# A nanobody against a Bacteroidia DUF3788 protein

A helix-borne phenylalanine is the landmark of this site on the target, a DUF3788 family protein from Bacteroidia. Nearby lie a short loop and a helix carrying both lysines and isoleucines. All structures and outcomes here are computed predictions, and none comes from an assay.

Target sequence: MSKGFFTNKNSKPTDVEIIDIVGKTKDNLELLFRYLTDELRLKGELKFYGINYGWALRFNKSGKSVVSIYPHKDCLTVQIILNKSQTDFALSSGFDSKIVQTIKNTEPIHEGKWVYLTVDERTEISAIKKLVDIRIKIK

Starting nanobody: QVQLQESGGGLVQAGGSLRLSCAVSGINVEFNFMYWYRQAPGKQRELVAIISNGGKTHYADSAKGRFTISRDNTKNTVYLQMDNLKPEDTAVYYCNAVDPYSEYWGQGTQVTVSS

Modelled complex:
Amino acid sequence: MSKGFFTNKNSKPTDVEIIDIVGKTKDNLELLFRYLTDELRLKGELKFYGINYGWALRFNKSGKSVVSIYPHKDCLTVQIILNKSQTDFALSSGFDSKIVQTIKNTEPIHEGKWVYLTVDERTEISAIKKLVDIRIKIK
Amino acid sequence: QVQLQESGGGLVQAGGSLRLSCAVSGINVEFNFMYWYRQAPGKQRELVAIISNGGKTHYADSAKGRFTISRDNTKNTVYLQMDNLKPEDTAVYYCNAVDPYSEYWGQGTQVTVSS
């Protein structure tokens, strides 16, 4: 199964299509989007990452990826890159066991772990905000 | 309703120390990341320190070795111990927290370090 729902390179999703597909997860998507844009002052851009991933809303700061959000049916796949120090901080920060195991089980590529998390309407979105904070605020 | 209230700022000579406090209500400091920021006149607000749920700490380069973030879970209070203060530490210091719905800031406390 692809990371995101929209896997056609030639069919960039609209905002309406994204909201429709994420369904019950739209409130968490909006909370995360507002945090990224209003509080962190980042701009999102849709990027295509191939047929196994699809279109994602990507947020960068200073040329580095902060987070990529892949809309999917009734959920999101959220991708965050954690370097060594960010990983060590995250693993000591009291995240729930599913997030901790996902981070531990991710093999690093180059200078970071490319962590993929499933977010649905039941997810405590503060956990995702905390991971974003680690990525953007810890060097 | 979440409230963050900083205290402990003031005027201090270079080389001196101050302890800032952030009294928190409406959220539990034990289960949230807590932050100290500062803003000097004419500069952007900058991170000073983080304490995570698990008690892990992180410091900006300008603060390492001189500042210590801590918390008292029974008083629901976060602290910033500031030692060996320098004039460039002069700023308004802010306590900050984030929950699922919003980001919260205290009113700030002024720290002024004279040479």

Numbering runs sequentially along each chain, without an antibody scheme. Initially, the binder's CDR1 and CDR2 gather around that phenylalanine, target F89, while CDR3 reaches target L31, Y35, E39 and K129. Every replacement is in the binder, and each variant is built on and compared with the reference, the best design so far.

## CDR2 along the phenylalanine

I50V is predicted to be severely damaging. Binder I50 lies against target F89 and I138, and with valine the complex has no reliable pose. Valine is only one carbon smaller, so this hydrophobic contact probably depends on isoleucine's full reach.

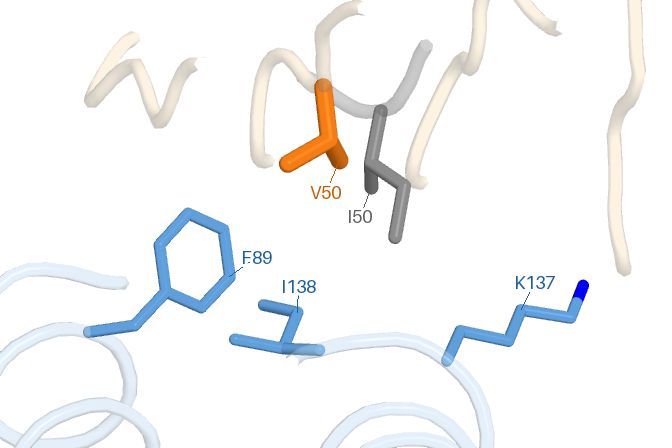
I50V near target F89, K137 and I138, with the old side chain gray, the new one orange and target residues blue. In every panel, a dashed line is a polar contact in that particular model; the text follows the consensus of the predictions, so the two can differ.

N53T is predicted to be damaging. The asparagine hydrogen-bonds to target K130, whereas threonine merely grazes K130 and S93. Its shorter, branched side chain presumably cannot put an oxygen where the amide did.

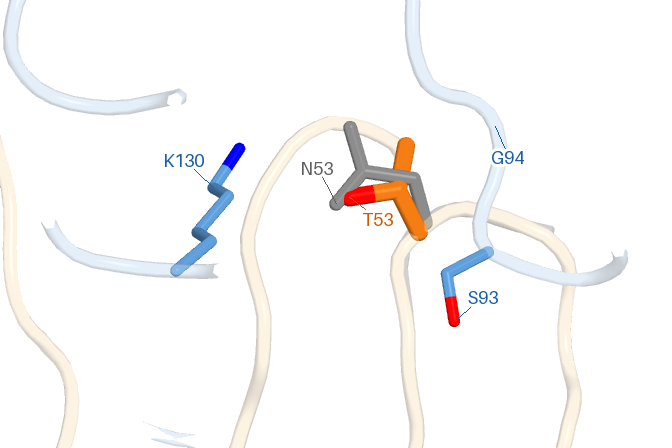
N53T beside target S93, G94 and K130.

The prediction for K56P is that it is damaging. Proline rests on target F89 and S92 as lysine did, but binder I50 loses touch with F89. The ring may constrain the backbone enough to disturb neighboring packing.

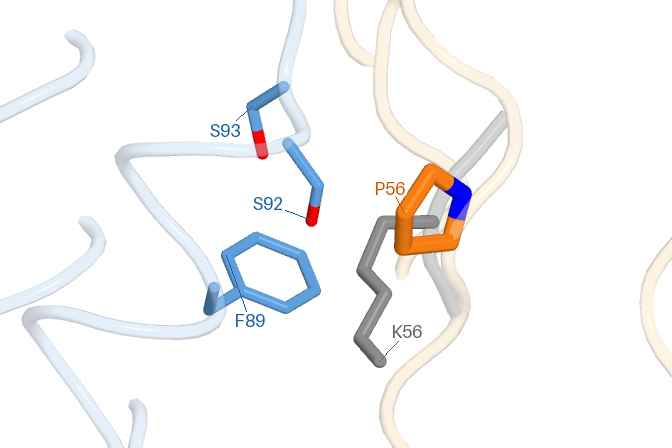
K56P with target F89, S92 and S93.

## CDR1 and the hydrophobic patch

F33W is predicted to be severely damaging. Binder F33 nestles among target F89, S93, F95, K130 and I134, and tryptophan leaves the binder without a dependable placement. The larger ring plausibly does not fit.

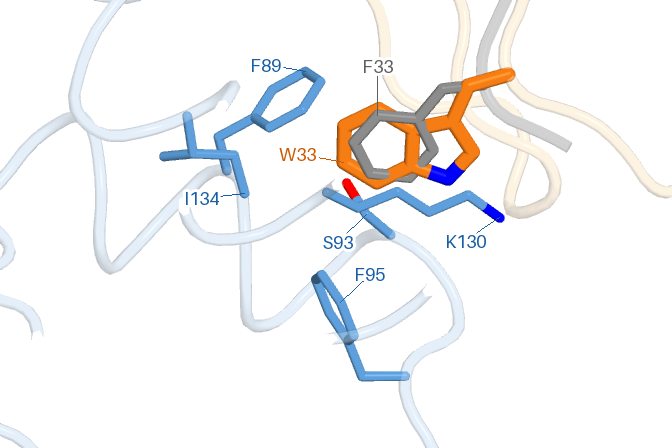
F33W among target F89, S93, F95, K130 and I134.

F33W+N53D is likewise predicted to be very damaging. Aspartate could in principle turn the hydrogen bond with target K130 into a salt bridge, but no credible complex emerges. Tryptophan alone already has this effect, so we learn little about the aspartate.

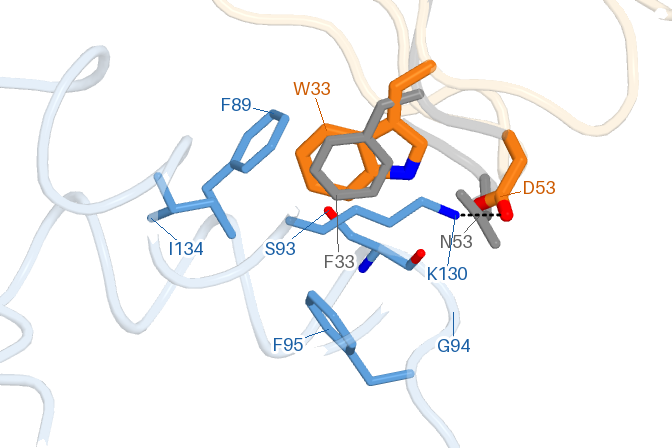
F33W+N53D with target F89, S93, G94, F95, K130 and I134.

For F33A, the predicted effect is severely damaging. Alanine removes the ring that fills the patch between target F89, F95 and I134, and the pose becomes uncertain. With both larger and smaller side chains faring badly, a close steric fit seems likely.

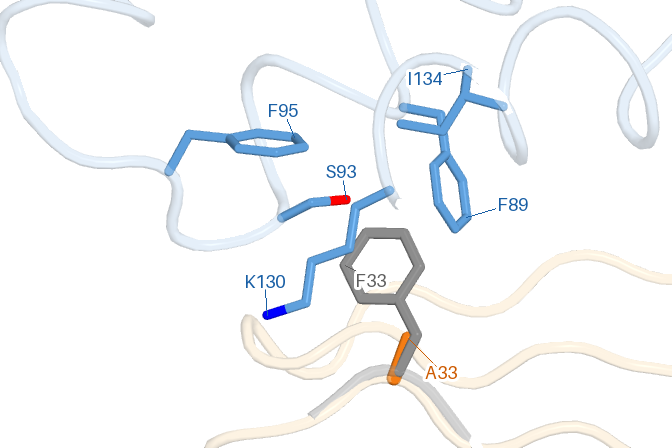
F33A laid onto the reference pose, near target F89, S93, F95, K130 and I134.

F33Y+V98R is predicted to be highly damaging. It adds a hydroxyl to the closely surrounded ring and puts a positive charge where valine touches target Y35, near the target's lysines. Either could be responsible, and without a trustworthy pose the contacts cannot say. None of these variants is kept.

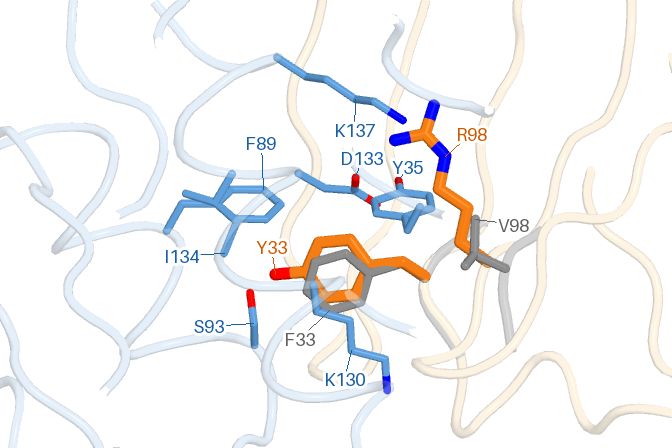
F33Y+V98R laid onto the reference pose, with target Y35, F89, S93, K130, D133, I134 and K137.

## CDR3 at the acidic edge

E103S is predicted to be advantageous and becomes the reference. Binder E103 sits against target E39, bringing negative charges together. Serine keeps the contact without the charge, so relief of repulsion is the likely explanation. Binder Y35 also gains packing against target D133.

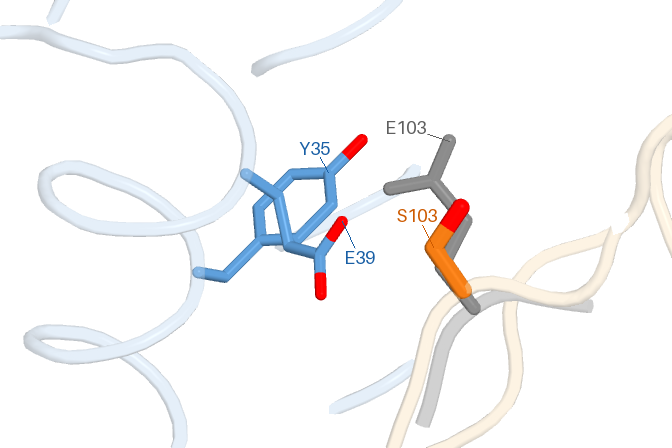
E103S next to target Y35 and E39.

## The CDR1 and CDR2 flanks

N28S+K56R is predicted to be advantageous, and both replacements carry forward. Binder position 28 has no persistent target contact with either residue. Arginine retains lysine's packing on target F89 and S92, and adds hydrogen bonds to S92 and the backbone of D88. Its guanidinium group offers a plausible explanation, although this variant cannot separate the two changes.

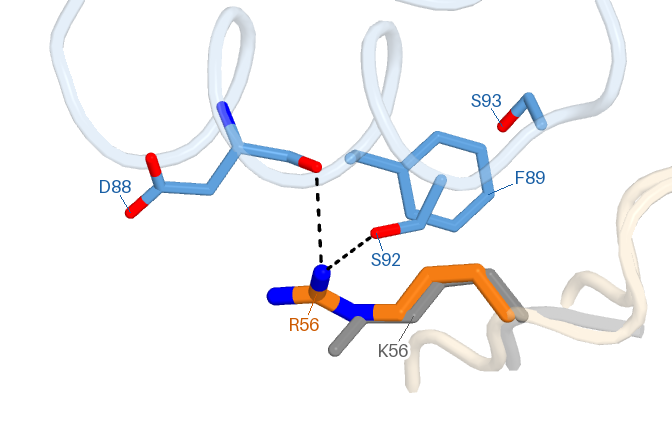
K56R with target D88, F89, S92 and S93.

H58N is predicted to be strongly damaging. Asparagine still touches target F89 and I138, as histidine does, but binder F33 loses its contact with target F95. The histidine ring may help seat the binder over the hydrophobic patch, though such modest contact changes hardly explain the size of the loss.

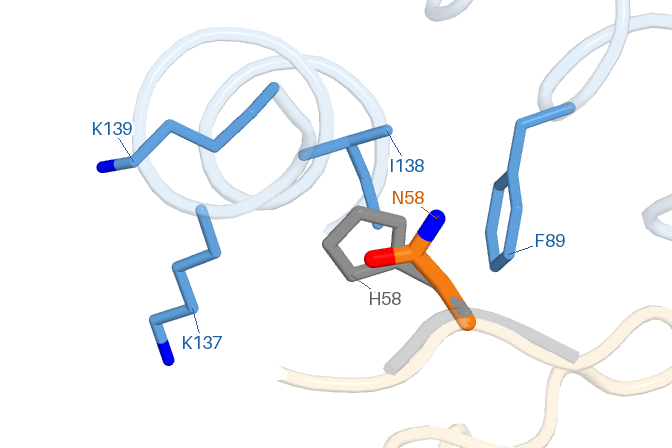
H58N near target F89, K137, I138 and K139.

N32D+Y35E is predicted to be severely damaging. Binder D32 forms a salt bridge with target K130, which asparagine scarcely reached. Binder E35 pairs with target K137, but gives up tyrosine's hydrogen bond to D133 and its packing on both residues. Binder S52 and G54 gain hydrogen bonds to target S92, while binder F31 loses its backbone bond to target K130 and binder F33 leaves target S93 and F95. The new charge pairs apparently come at the cost of the central fit, and neither replacement can be blamed individually.

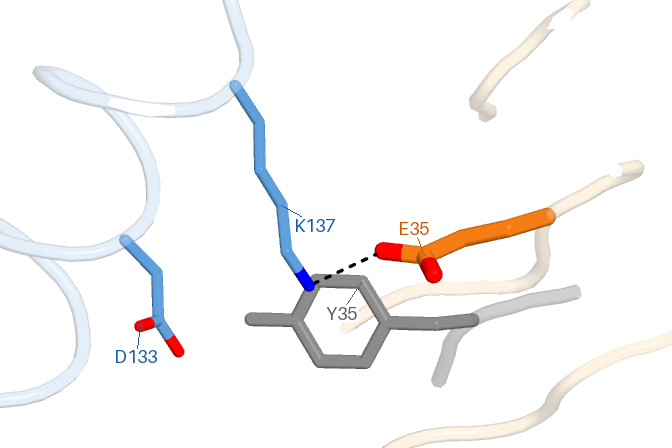
Y35E beside target D133 and K137.

## CDR3 and its surroundings

In the predictions, T57I+S102I is damaging. Binder position 57 only brushes target F89 before and after, and position 102 trades a glancing contact with target K129 for one with E39. Contacts appear elsewhere, joining binder N53 to target S93, binder V98 to target K129 and binder S103 to target E39. These do not explain the loss, though both isoleucines may add greasy surface with little to bury it against.

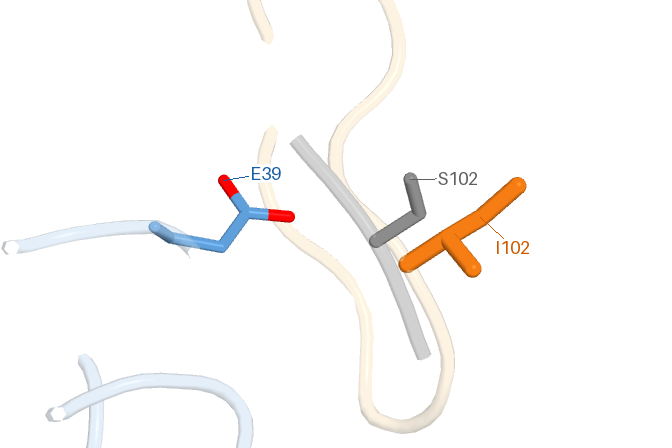
S102I near target E39.

V98F is predicted to be advantageous and gives a new reference. Valine packs only on target Y35, whereas phenylalanine also reaches S126, K129 and K130. Lysine side chains have long hydrocarbon stems, which can make a good bed for an aromatic ring. The broader packing seems to outweigh binder P100 losing contact with target S126.

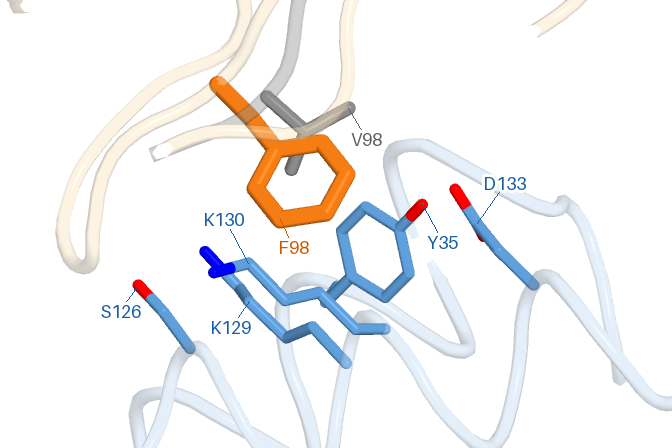
V98F with target Y35, S126, K129, K130 and D133.

R56K+P100R is predicted to be tolerated, with essentially no change, so the reference stands. Returning to lysine forfeits the hydrogen bonds to target D88 and S92. Binder R100 keeps proline's backbone bond to target K129, and adds a salt bridge with target E124 and a hydrogen bond to target N28. Binder F98 also picks up target D133. Gains and losses may cancel, or both replacements may matter little.

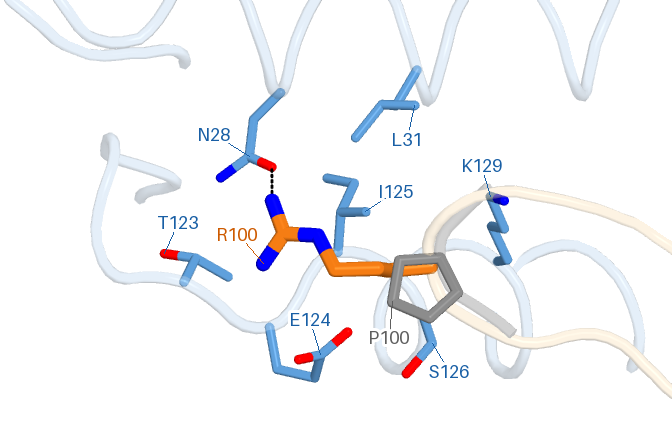
P100R with target N28, L31, T123, E124, I125, S126 and K129.

D99E is predicted to be very damaging. Binder D99 hydrogen-bonds through its backbone to target K129, and with glutamate only a faint contact remains. Since the charge is unchanged, the shorter aspartate probably supports the loop shape that presents this backbone.

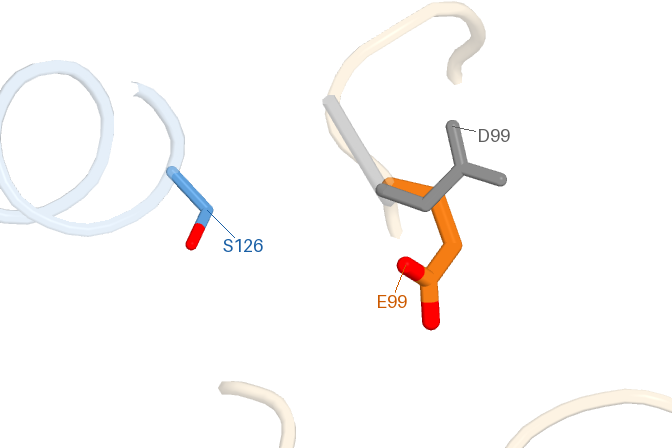
D99E near target S126.

## CDR2 between the two hydrophobic side chains

R56K+H58G is predicted to be severely damaging. Lysine replaces the arginine bonded to target D88 and S92, glycine removes the ring lying on F89 and I138, and no reliable pose remains. Earlier references accommodate lysine, and H58N alone fares badly, so suspicion falls on the glycine, although it is not tested alone.

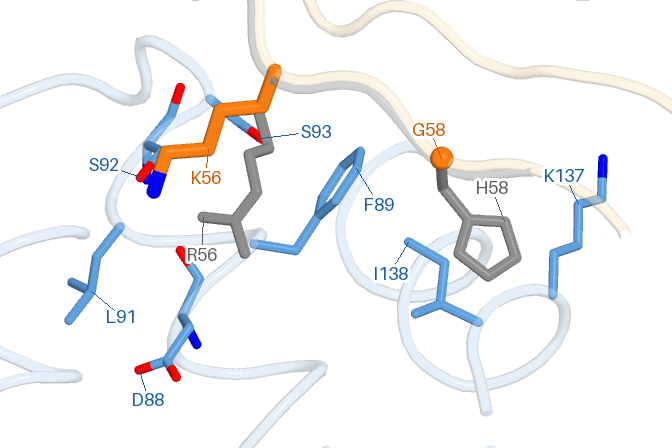
R56K+H58G laid onto the reference pose, with target D88, F89, L91, S92, S93, K137 and I138.

## What the target asks of a binder

The best design carries N28S+K56R+V98F+E103S. It is predicted to be much better than the start, with a confidently modelled interface in which binder S103 hydrogen-bonds to target E39 and framework D61 forms a salt bridge with target K139.

Final nanobody: QVQLQESGGGLVQAGGSLRLSCAVSGISVEFNFMYWYRQAPGKQRELVAIISNGGRTHYADSAKGRFTISRDNTKNTVYLQMDNLKPEDTAVYYCNAFDPYSSYWGQGTQVTVSS

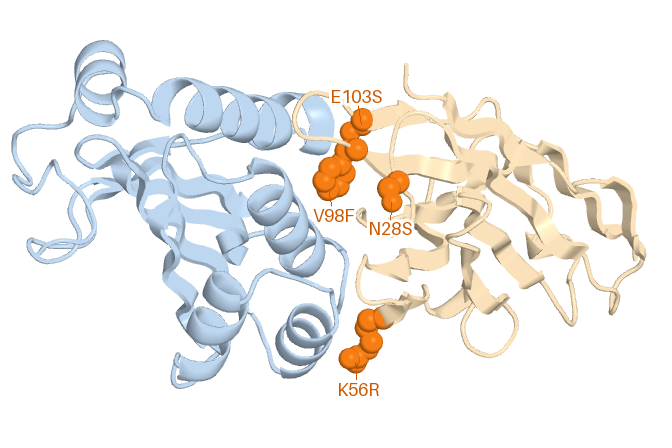
The final complex, with the target pale blue, the binder pale orange and side chains differing from the start as orange spheres.

The predictions favor close shape matching over target F89, F95, I134 and I138, with phenylalanine at binder position 33, isoleucine at 50 and histidine at 58. Around that core, they favor asparagine at binder 53 for target K130 and aspartate at 99, whose backbone meets target K129. Binder Y35 and Y37 supply hydrogen bonds to target D133 and K137. Binder position 98 suits an aromatic ring against target Y35 and the lysine stems, and 103 suits a small, neutral polar residue. Arginine at binder 56 is reasonable, though its benefit is never isolated.

The predictions argue against resizing the core side chains, lengthening binder D99, placing proline at 56 or setting an acid beside target E39. Extra salt bridges are no guarantee of better predicted binding, particularly when they come with a loss of aromatic packing.